A minibinder against a DinB-like protein, one side chain at a time

Our starting design was a helical minibinder of 78 residues, which sat with its second, third and fourth helices against a DinB-like domain-containing protein from Actinomycetes. Every structure and outcome we will discuss came from prediction, and none was measured.

The starting design: SKWNKLLEKLKKALLRAAKKNGGSEPLKNLAKEVQMAIDDPDVTDEEVKDVIRKFLAYLTLMPGDDKEVWDLIHDILS

The target: MTVTAEAPAQPLTTHFLHHFDLAYGMVLELAEDFDNETARLAPAPHKPLVWFLGHLICATDYFSTLHQGTESLVTEEFSRHYAGNDNNDWSWGPSLAEMIELYQQVHARMRAFVAGLRPEDLDSESPLEPFGDDRLKNLGKALSIIQMHDAYHCGQIGCLRVALGKPVPF

This is the structural model for those sequences.
Amino acid sequence: MTVTAEAPAQPLTTHFLHHFDLAYGMVLELAEDFDNETARLAPAPHKPLVWFLGHLICATDYFSTLHQGTESLVTEEFSRHYAGNDNNDWSWGPSLAEMIELYQQVHARMRAFVAGLRPEDLDSESPLEPFGDDRLKNLGKALSIIQMHDAYHCGQIGCLRVALGKPVPF
Amino acid sequence: SKWNKLLEKLKKALLRAAKKNGGSEPLKNLAKEVQMAIDDPDVTDEEVKDVIRKFLAYLTLMPGDDKEVWDLIHDILS
């Protein structure tokens, strides 16, 4: 009797790469029918699209600079407006087109980092491990959190779209 | 260091935020990191900012914001 399992399961790094690309494409699709003015509309209790984009840009940029040692792609002023959940000045900031370009840049850098990982790298210690949050104790868990963070905000953009009378494409 | 005033305020804000979040151990550990920077007489500007950048990476991914904490983080980085 001969049994051959020819195709091994894809490694977790391939799944992370796919999920980051999926979340990236979902954000772009959710943003497609906004313009610079509608991207700043924030019907209560929602944040506007520019906050979601800026927040995701900050989260991705900080993760990459910390885990790769790369230079930040965002300014301190950008970070003040978008990193936290407490900004109410939605008129400030780059144009929607510029924010989409910056989002593409932070995604491309993260994608390249993930594409270069070996499966065993996922067990390596994250620089965030000393804070004692079990969700961040190693690189694989930290990648899972930022991936889930992207999806969490896609859901919130969906709710914003409903409030603005826009279709939800998925 | 020249940072000690801001770092003391940040430590207190983090401890206050921890109480509001059920005694959050991660927020208490962030406050401990701030205390270590306060206690280091030779800490450099770059070392302080490196610690604060770790806070940015962590806090941006977590639900629940504290305006005072965020304001202090950005004041140190500016």
């Amino acid at each position: 009797m001969t049994v051959t399992a020819e195709a091994p399961a894809q490694p977790l790094t391939t799944h992370f790469l796919h999920h980051f690309d999926l979340a990236y494409g979902m954000v772009l699709e959710l943003a497609e029918d906004f313009d610079n003015e509608t991207a700043r509309l924030a019907p209560a209790p929602h944040k506007p699209l520019v906050w979601f984009l800026g927040h995701l840009i900050c989260a991705t940029d900080y993760f990459s600079t910390l885990h790769q040692g790369t230079e930040s792609l965002v300014t301190e002023e950008f970070s003040r407006h978008y990193a936290g959940n407490d900004n109410n000045d939605w008129s400030w900031g780059p144009s929607l087109a510029e924010m989409i370009e910056l989002y593409q840049q932070v995604h491309a850098r993260m994608r390249a980092f993930v594409a270069g990982l070996r499966p065993e790298d996922l067990d390596s210690e994250s620089p965030l491990e000393p804070f004692g949050d079990d969700r961040l104790k190693n690189l694989g868990k930290a990648l899972s959190i930022i991936q889930m963070h992207d999806a969490y905000h896609c859901g919130q953009i969906g709710c914003l779209r409903v409030a603005l009378g826009k279709p939800v494409p998925f | 260091s020249k940072w000690n005033k801001l770092l003391e305020k940040l430590k207190k804000a983090l401890l206050r935020a921890a109480k509001k979040n059920g005694g959050s151990e991660p927020l208490k550990n962030l406050a401990k990191e701030v205390q270590m920077a306060i206690d280091d007489p030779d800490v450099t500007d770059e070392e302080v900012k490196d610690v604060i950048r770790k806070f940015l990476a962590y806090l941006t991914l977590m639900p629940g914001d504290d305006k005072e904490v965020w304001d202090l983080i950005h004041d140190i980085l500016s």

Helix 3 lay at the centre of the interface. Its L61 reached the target's I145, I146 and H149, while the backbone of its T60 hydrogen-bonded to the target's H55 and H149. On one side, helices 2 and 3 gathered around target F131. On the other, helix 4 and the loop before it followed the target from S79 to D86. Each variant carried one mutation and was compared with the template, meaning the best design up to that point.

1. We begin with D65T, in the binder loop before helix 4, where the aspartate rested against target N85. The variant ranked about level with the template, and D65 stayed. Threonine found no lasting partner, and binder H74 lost a hydrogen bond to target S79, so neither interaction seemed to count for much.

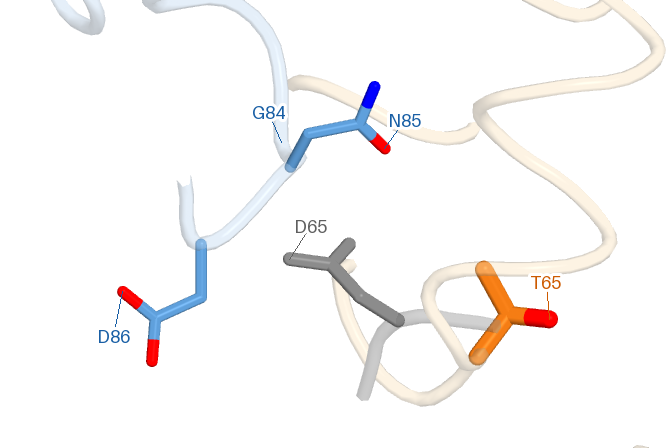
D65T beside target G84, N85 and D86, with the old side chain in gray, the new one in orange and the target's residues in blue. Throughout, dashed lines are the polar contacts of just the one model drawn; the text counts only contacts that most of the models share.

2. K67H replaced a helix 4 lysine that lay against target D86. Predicted binding was essentially unchanged, and the mutation was set aside. Histidine kept the contact and added a hydrogen bond to D86. That bond may simply have made up for losing a positive charge near the aspartate.

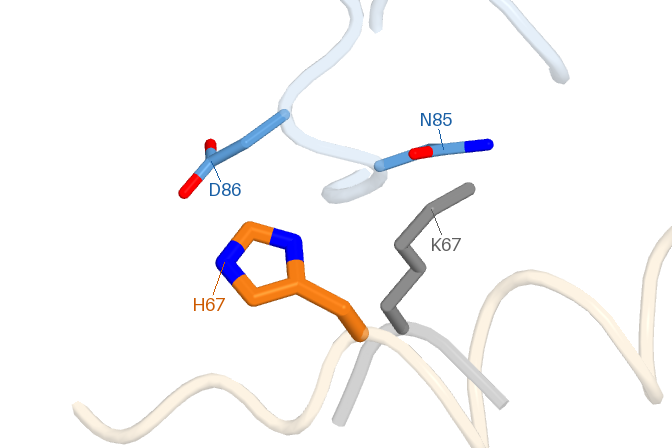
K67H with target N85 and D86.

3. In helix 2, N29Q lengthened an asparagine that touched target F131 and hydrogen-bonded to its backbone. The modelled interface held steady, and the template kept N29. Glutamine, longer by one methylene, still touched F131 but made no such bond, which suggests that the bond was dispensable.

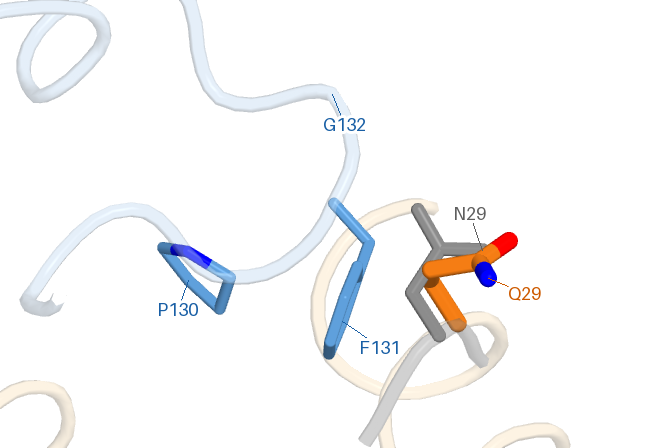
N29Q with target P130, F131 and G132.

4. L56V shortened a helix 3 leucine that leaned on target Y62. Expected affinity hardly moved, so leucine remained. Valine still reached Y62, while elsewhere binder W70 picked up target D86 and binder H74 lost a hydrogen bond to target S79. A smaller aliphatic group was apparently enough to meet the tyrosine ring.

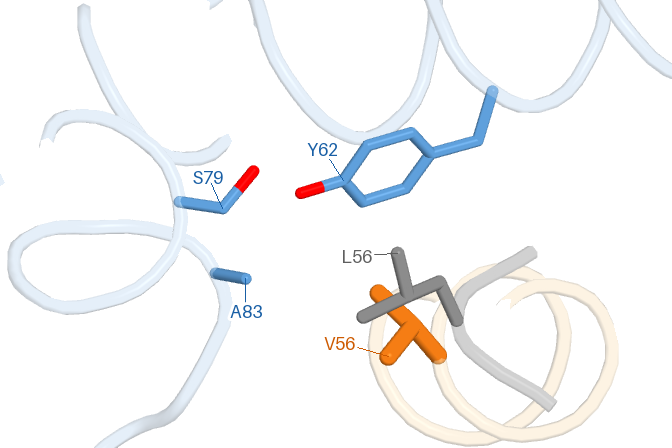
L56V with target Y62, S79 and A83.

5. Next came Y58H, also in helix 3. The tyrosine lay among target F131, D133 and L136 and hydrogen-bonded to D133. This mutation was predicted to impair binding and was dropped. Histidine kept the hydrogen bond and touched F131 and L136, but no longer packed against D133. Binder E33 also left F131, and the bond from binder H74 to target S79 went again. The larger ring probably supplied a fit that the hydrogen bond alone could not replace.

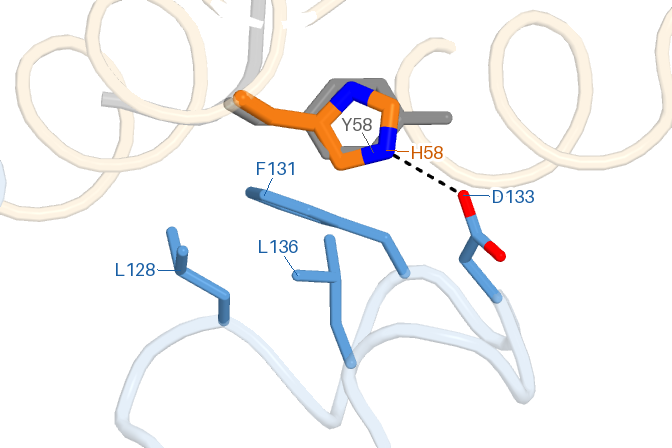
Y58H with target L128, F131, D133 and L136.

6. L61P changed the leucine at the end of helix 3, which nestled against target I145, I146 and H149. The variant ranked far worse and was discarded. The binder could no longer be placed reliably on the target, so we have no new contacts to read. Proline lacks both leucine's reach and a backbone amide hydrogen, so it may have removed hydrophobic packing and distorted the helix beside binder T60.

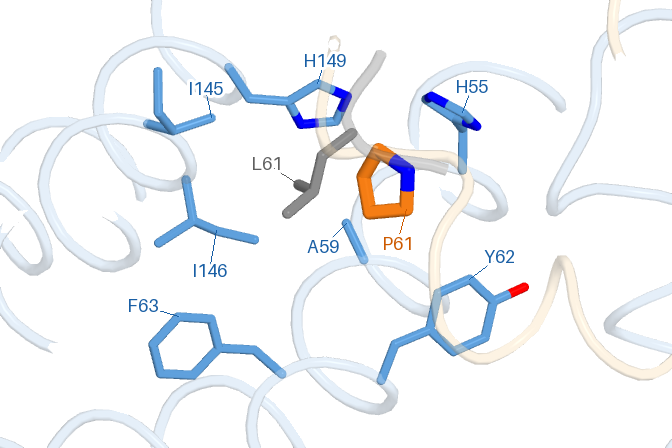
L61P with target H55, A59, Y62, F63, I145, I146 and H149.

7. F55I exchanged a helix 3 phenylalanine, in contact with target F131, for isoleucine. The modelled interface improved, and this variant became the template. Isoleucine touched F131 as well. Elsewhere, binder H74 traded a hydrogen bond to target S79 for one to E76, and binder A57 left target Y62. Perhaps the more compact side chain let the binder settle differently, though the contacts at position 55 do not themselves explain the gain.

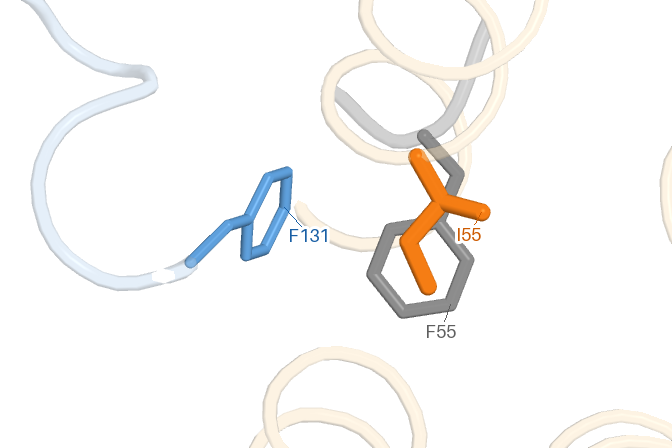
F55I with target F131.

8. On that template, N29Y put an aromatic ring where the helix 2 asparagine had touched target F131 and bonded to its backbone. The mutation was expected to reduce affinity and was not kept. Tyrosine contacted target F131 and G132 without the hydrogen bond. Remember that glutamine had lost the same bond at no evident cost, so the ring's bulk was the likelier problem.

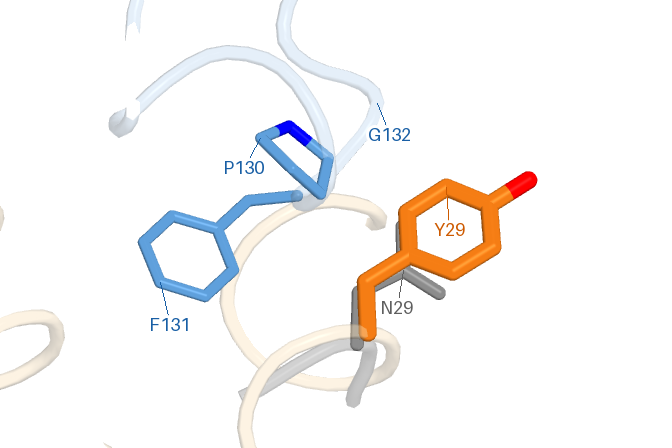
N29Y with target P130, F131 and G132.

9. L56F brings us back to the helix 3 leucine beside target Y62. It was predicted to destabilize the complex severely, and leucine stayed. Phenylalanine reached target S79 and A83 as well as Y62, but binder K54 lost target L66 and binder T60 lost Y62. The ring seems to have made its own contacts at the expense of its neighbours, possibly by propping the helix away from the surface.

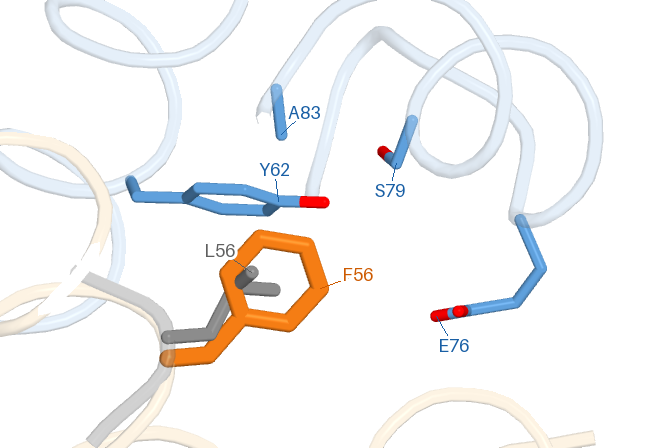
L56F with target Y62, E76, S79 and A83.

10. K5G removed a helix 1 side chain that had no persistent contact with the target. The ranking stayed about where it was, as did the template. Glycine made no lasting contact either. It generally weakens helices, but any such cost went unseen in this comparison.

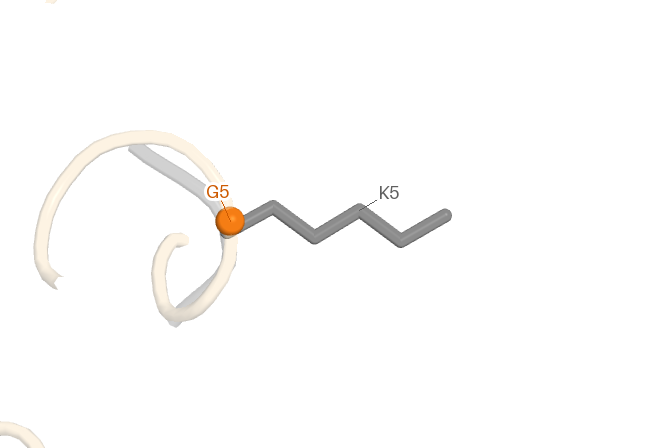
K5G, with no target residue near enough to be drawn.

11. L30M altered a helix 2 leucine that sat against target F131. The mutation was predicted to improve binding, and it joined F55I in the template. Methionine kept the F131 contact, binder K54 gained target L128, and binder K67 let go of target D86. An unbranched, flexible side chain may have moulded itself better to the phenyl ring and allowed nearby residues to close in.

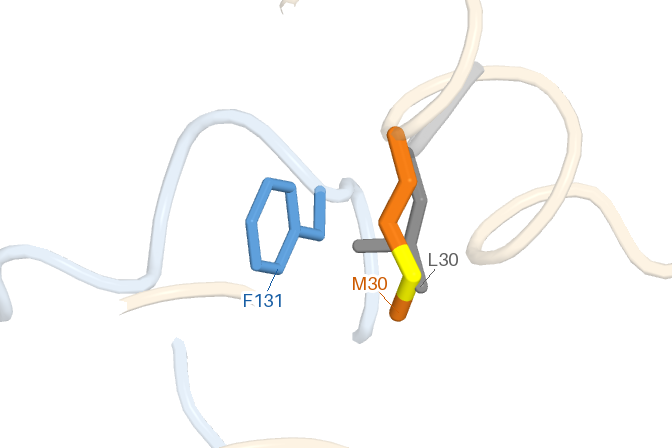
L30M with target F131.

12. Y58Q substituted glutamine for the helix 3 tyrosine that touched target F131, D133 and L136 and bonded to D133. The modelled interface deteriorated sharply, and the tyrosine was retained. Glutamine lay instead against target L128, E129 and P130, with none of the old interactions. Binder P26 gained F131, but binder E33 and K54 both lost it, and K54 lost L128 too. Taken with the histidine result, this suggests that the tyrosine helped organize the whole patch around F131.

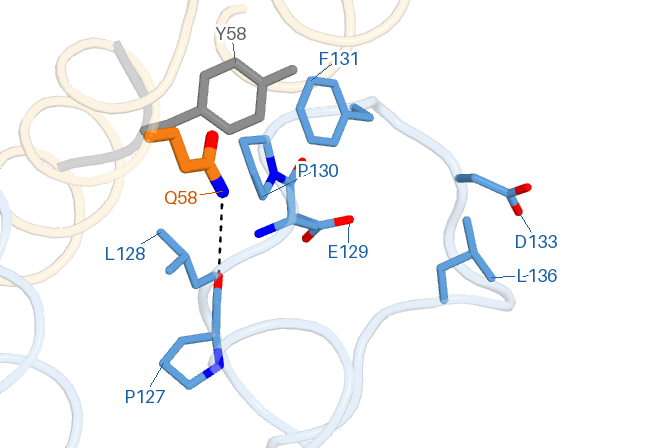
Y58Q with target P127, L128, E129, P130, F131, D133 and L136.

13. W3Y swapped one aromatic residue for another in helix 1, where the tryptophan had no regular partner on the target. There was no appreciable change in predicted binding, and W3 stayed. Tyrosine did not engage the target either, which probably explains the indifference.

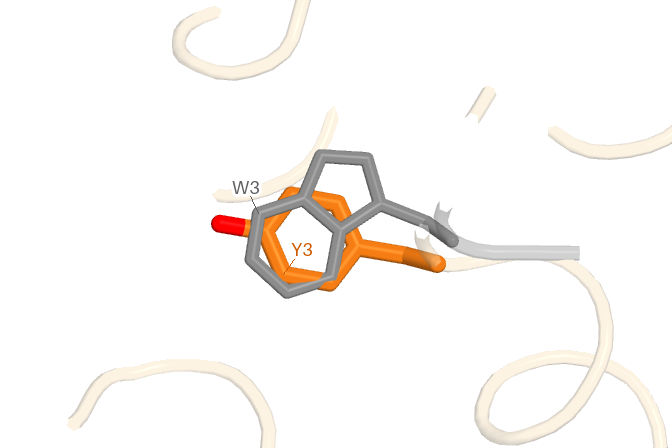
W3Y, with no target residue within drawing distance.

14. L56Y placed tyrosine at the helix 3 position where leucine met target Y62. This variant ranked worse and went no further. Tyrosine touched target C58, Y62, S79 and A83 and hydrogen-bonded to S79, while binder R53 gained Y62 and binder K67 regained target D86. Yet binder T60 lost its packing against C58 and Y62. As with phenylalanine, the added contacts apparently could not repay the disturbance to T60.

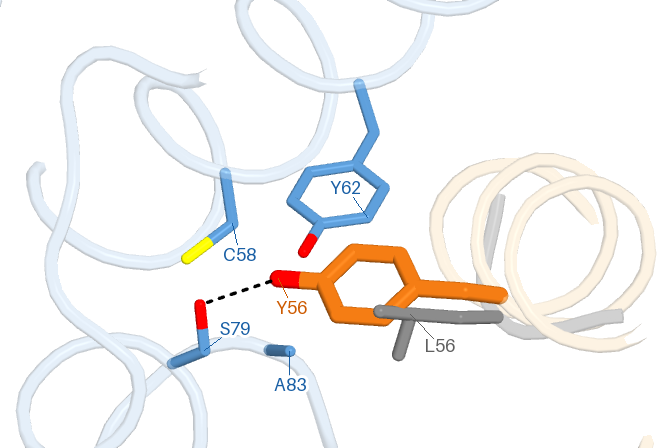
L56Y with target C58, Y62, S79 and A83.

15. Q35K added a positive charge to helix 2, at a glutamine that made no consistent contact with the target. Expected affinity was much the same, and the template was left alone. Lysine also found no partner. Binder D71 was no longer close to the like-charged target D86, but any relief of that repulsion did not show in the ranking.

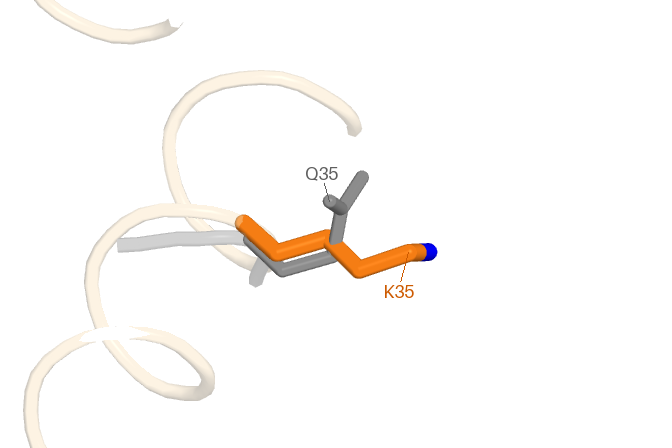
Q35K, with no target residue close enough to appear.

16. L56F then appeared on the template that now included L30M, again replacing the leucine against target Y62. It was predicted to impair binding, though by less than on the earlier template, and was left out. The ring touched target C58, Y62, S79 and A83, and binder R53 and K67 gained the same partners as with tyrosine. Binder T60 lost C58 and Y62, and binder H74 lost its packing on target E76. Every aromatic variant here had separated T60 from Y62, whereas valine had not, which points to crowding.

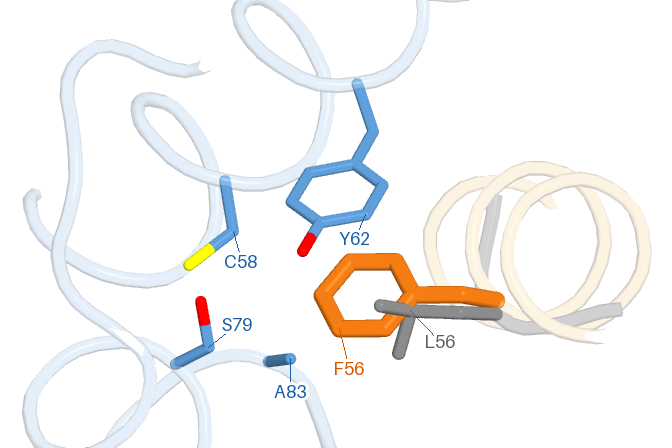
L56F with target C58, Y62, S79 and A83.

17. E33I replaced a helix 2 glutamate that bordered target F131. The modelled interface neither improved nor deteriorated appreciably, so glutamate remained. Isoleucine touched target P130 as well as F131. This position seemed to need neither the charge nor the extra hydrophobic surface.

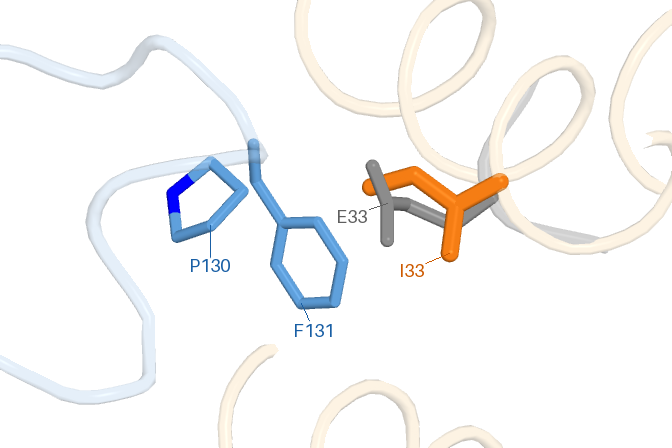
E33I with target P130 and F131.

18. D65H revisited the binder's loop aspartate, which in this template both touched target N85 and hydrogen-bonded to it. The variant ranked alongside the template and was not adopted. Histidine only grazed N85. Like the threonine result, this suggested that the contact contributed little.

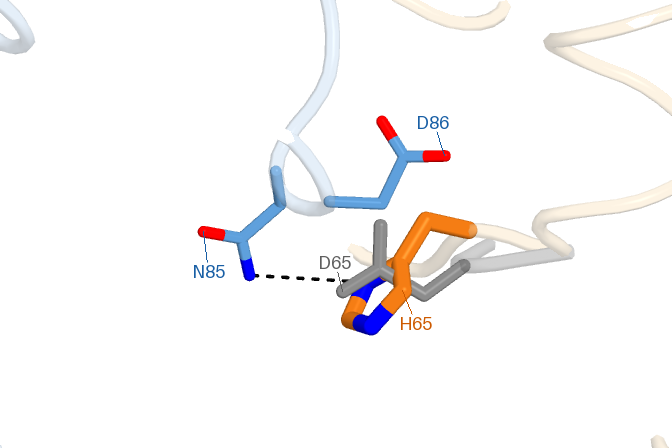
D65H with target N85 and D86.

The best design overall was therefore variant 11, carrying F55I and L30M. It ranked far better than the starting design, and its interface was predicted with confidence.

Its sequence: SKWNKLLEKLKKALLRAAKKNGGSEPLKNMAKEVQMAIDDPDVTDEEVKDVIRKILAYLTLMPGDDKEVWDLIHDILS

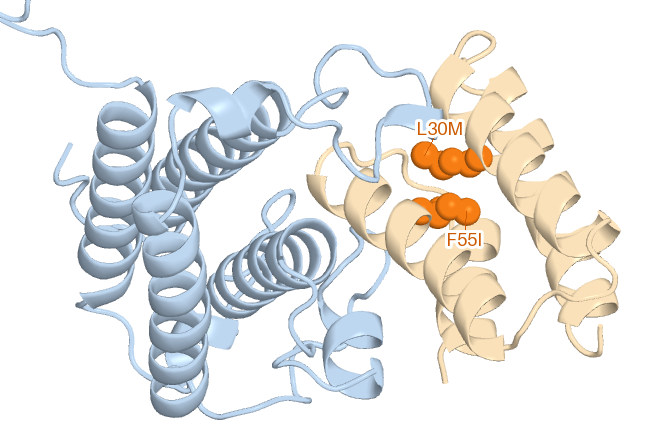
The final complex, with the target in pale blue, the binder in pale orange and the side chains changed by L30M and F55I as orange spheres.

So what does this target want from a binder? The predictions favor a close fit around target F131, with methionine at binder position 30 and isoleucine at 55. Both touched the same target residue as their predecessors, so shape appears to be what mattered. They also favor tyrosine at binder position 58, where it can lie against target F131 and L136 while bonding to D133. Neither histidine nor glutamine matched it.

Along the rest of helix 3, they favor keeping L61 against the target's I145, I146 and H149, although proline was the only alternative tried. Binder T60 was never mutated, but its backbone bonds to target H55 and H149 and its seat on target Y62 look worth protecting. That calls for a modest aliphatic residue, leucine or valine, at binder position 56.

The choices to avoid in the binder, on this evidence, are aromatic rings at 56, tyrosine in place of a small amide at 29, smaller polar residues at 58 and proline at 61. Positions 33, 65 and 67 at the interface, and 3, 5 and 35 away from it, tolerated the mutations tried without benefiting. Above all, the predictions favor side chains that fit without displacing their neighbours over side chains that merely touch more of the target.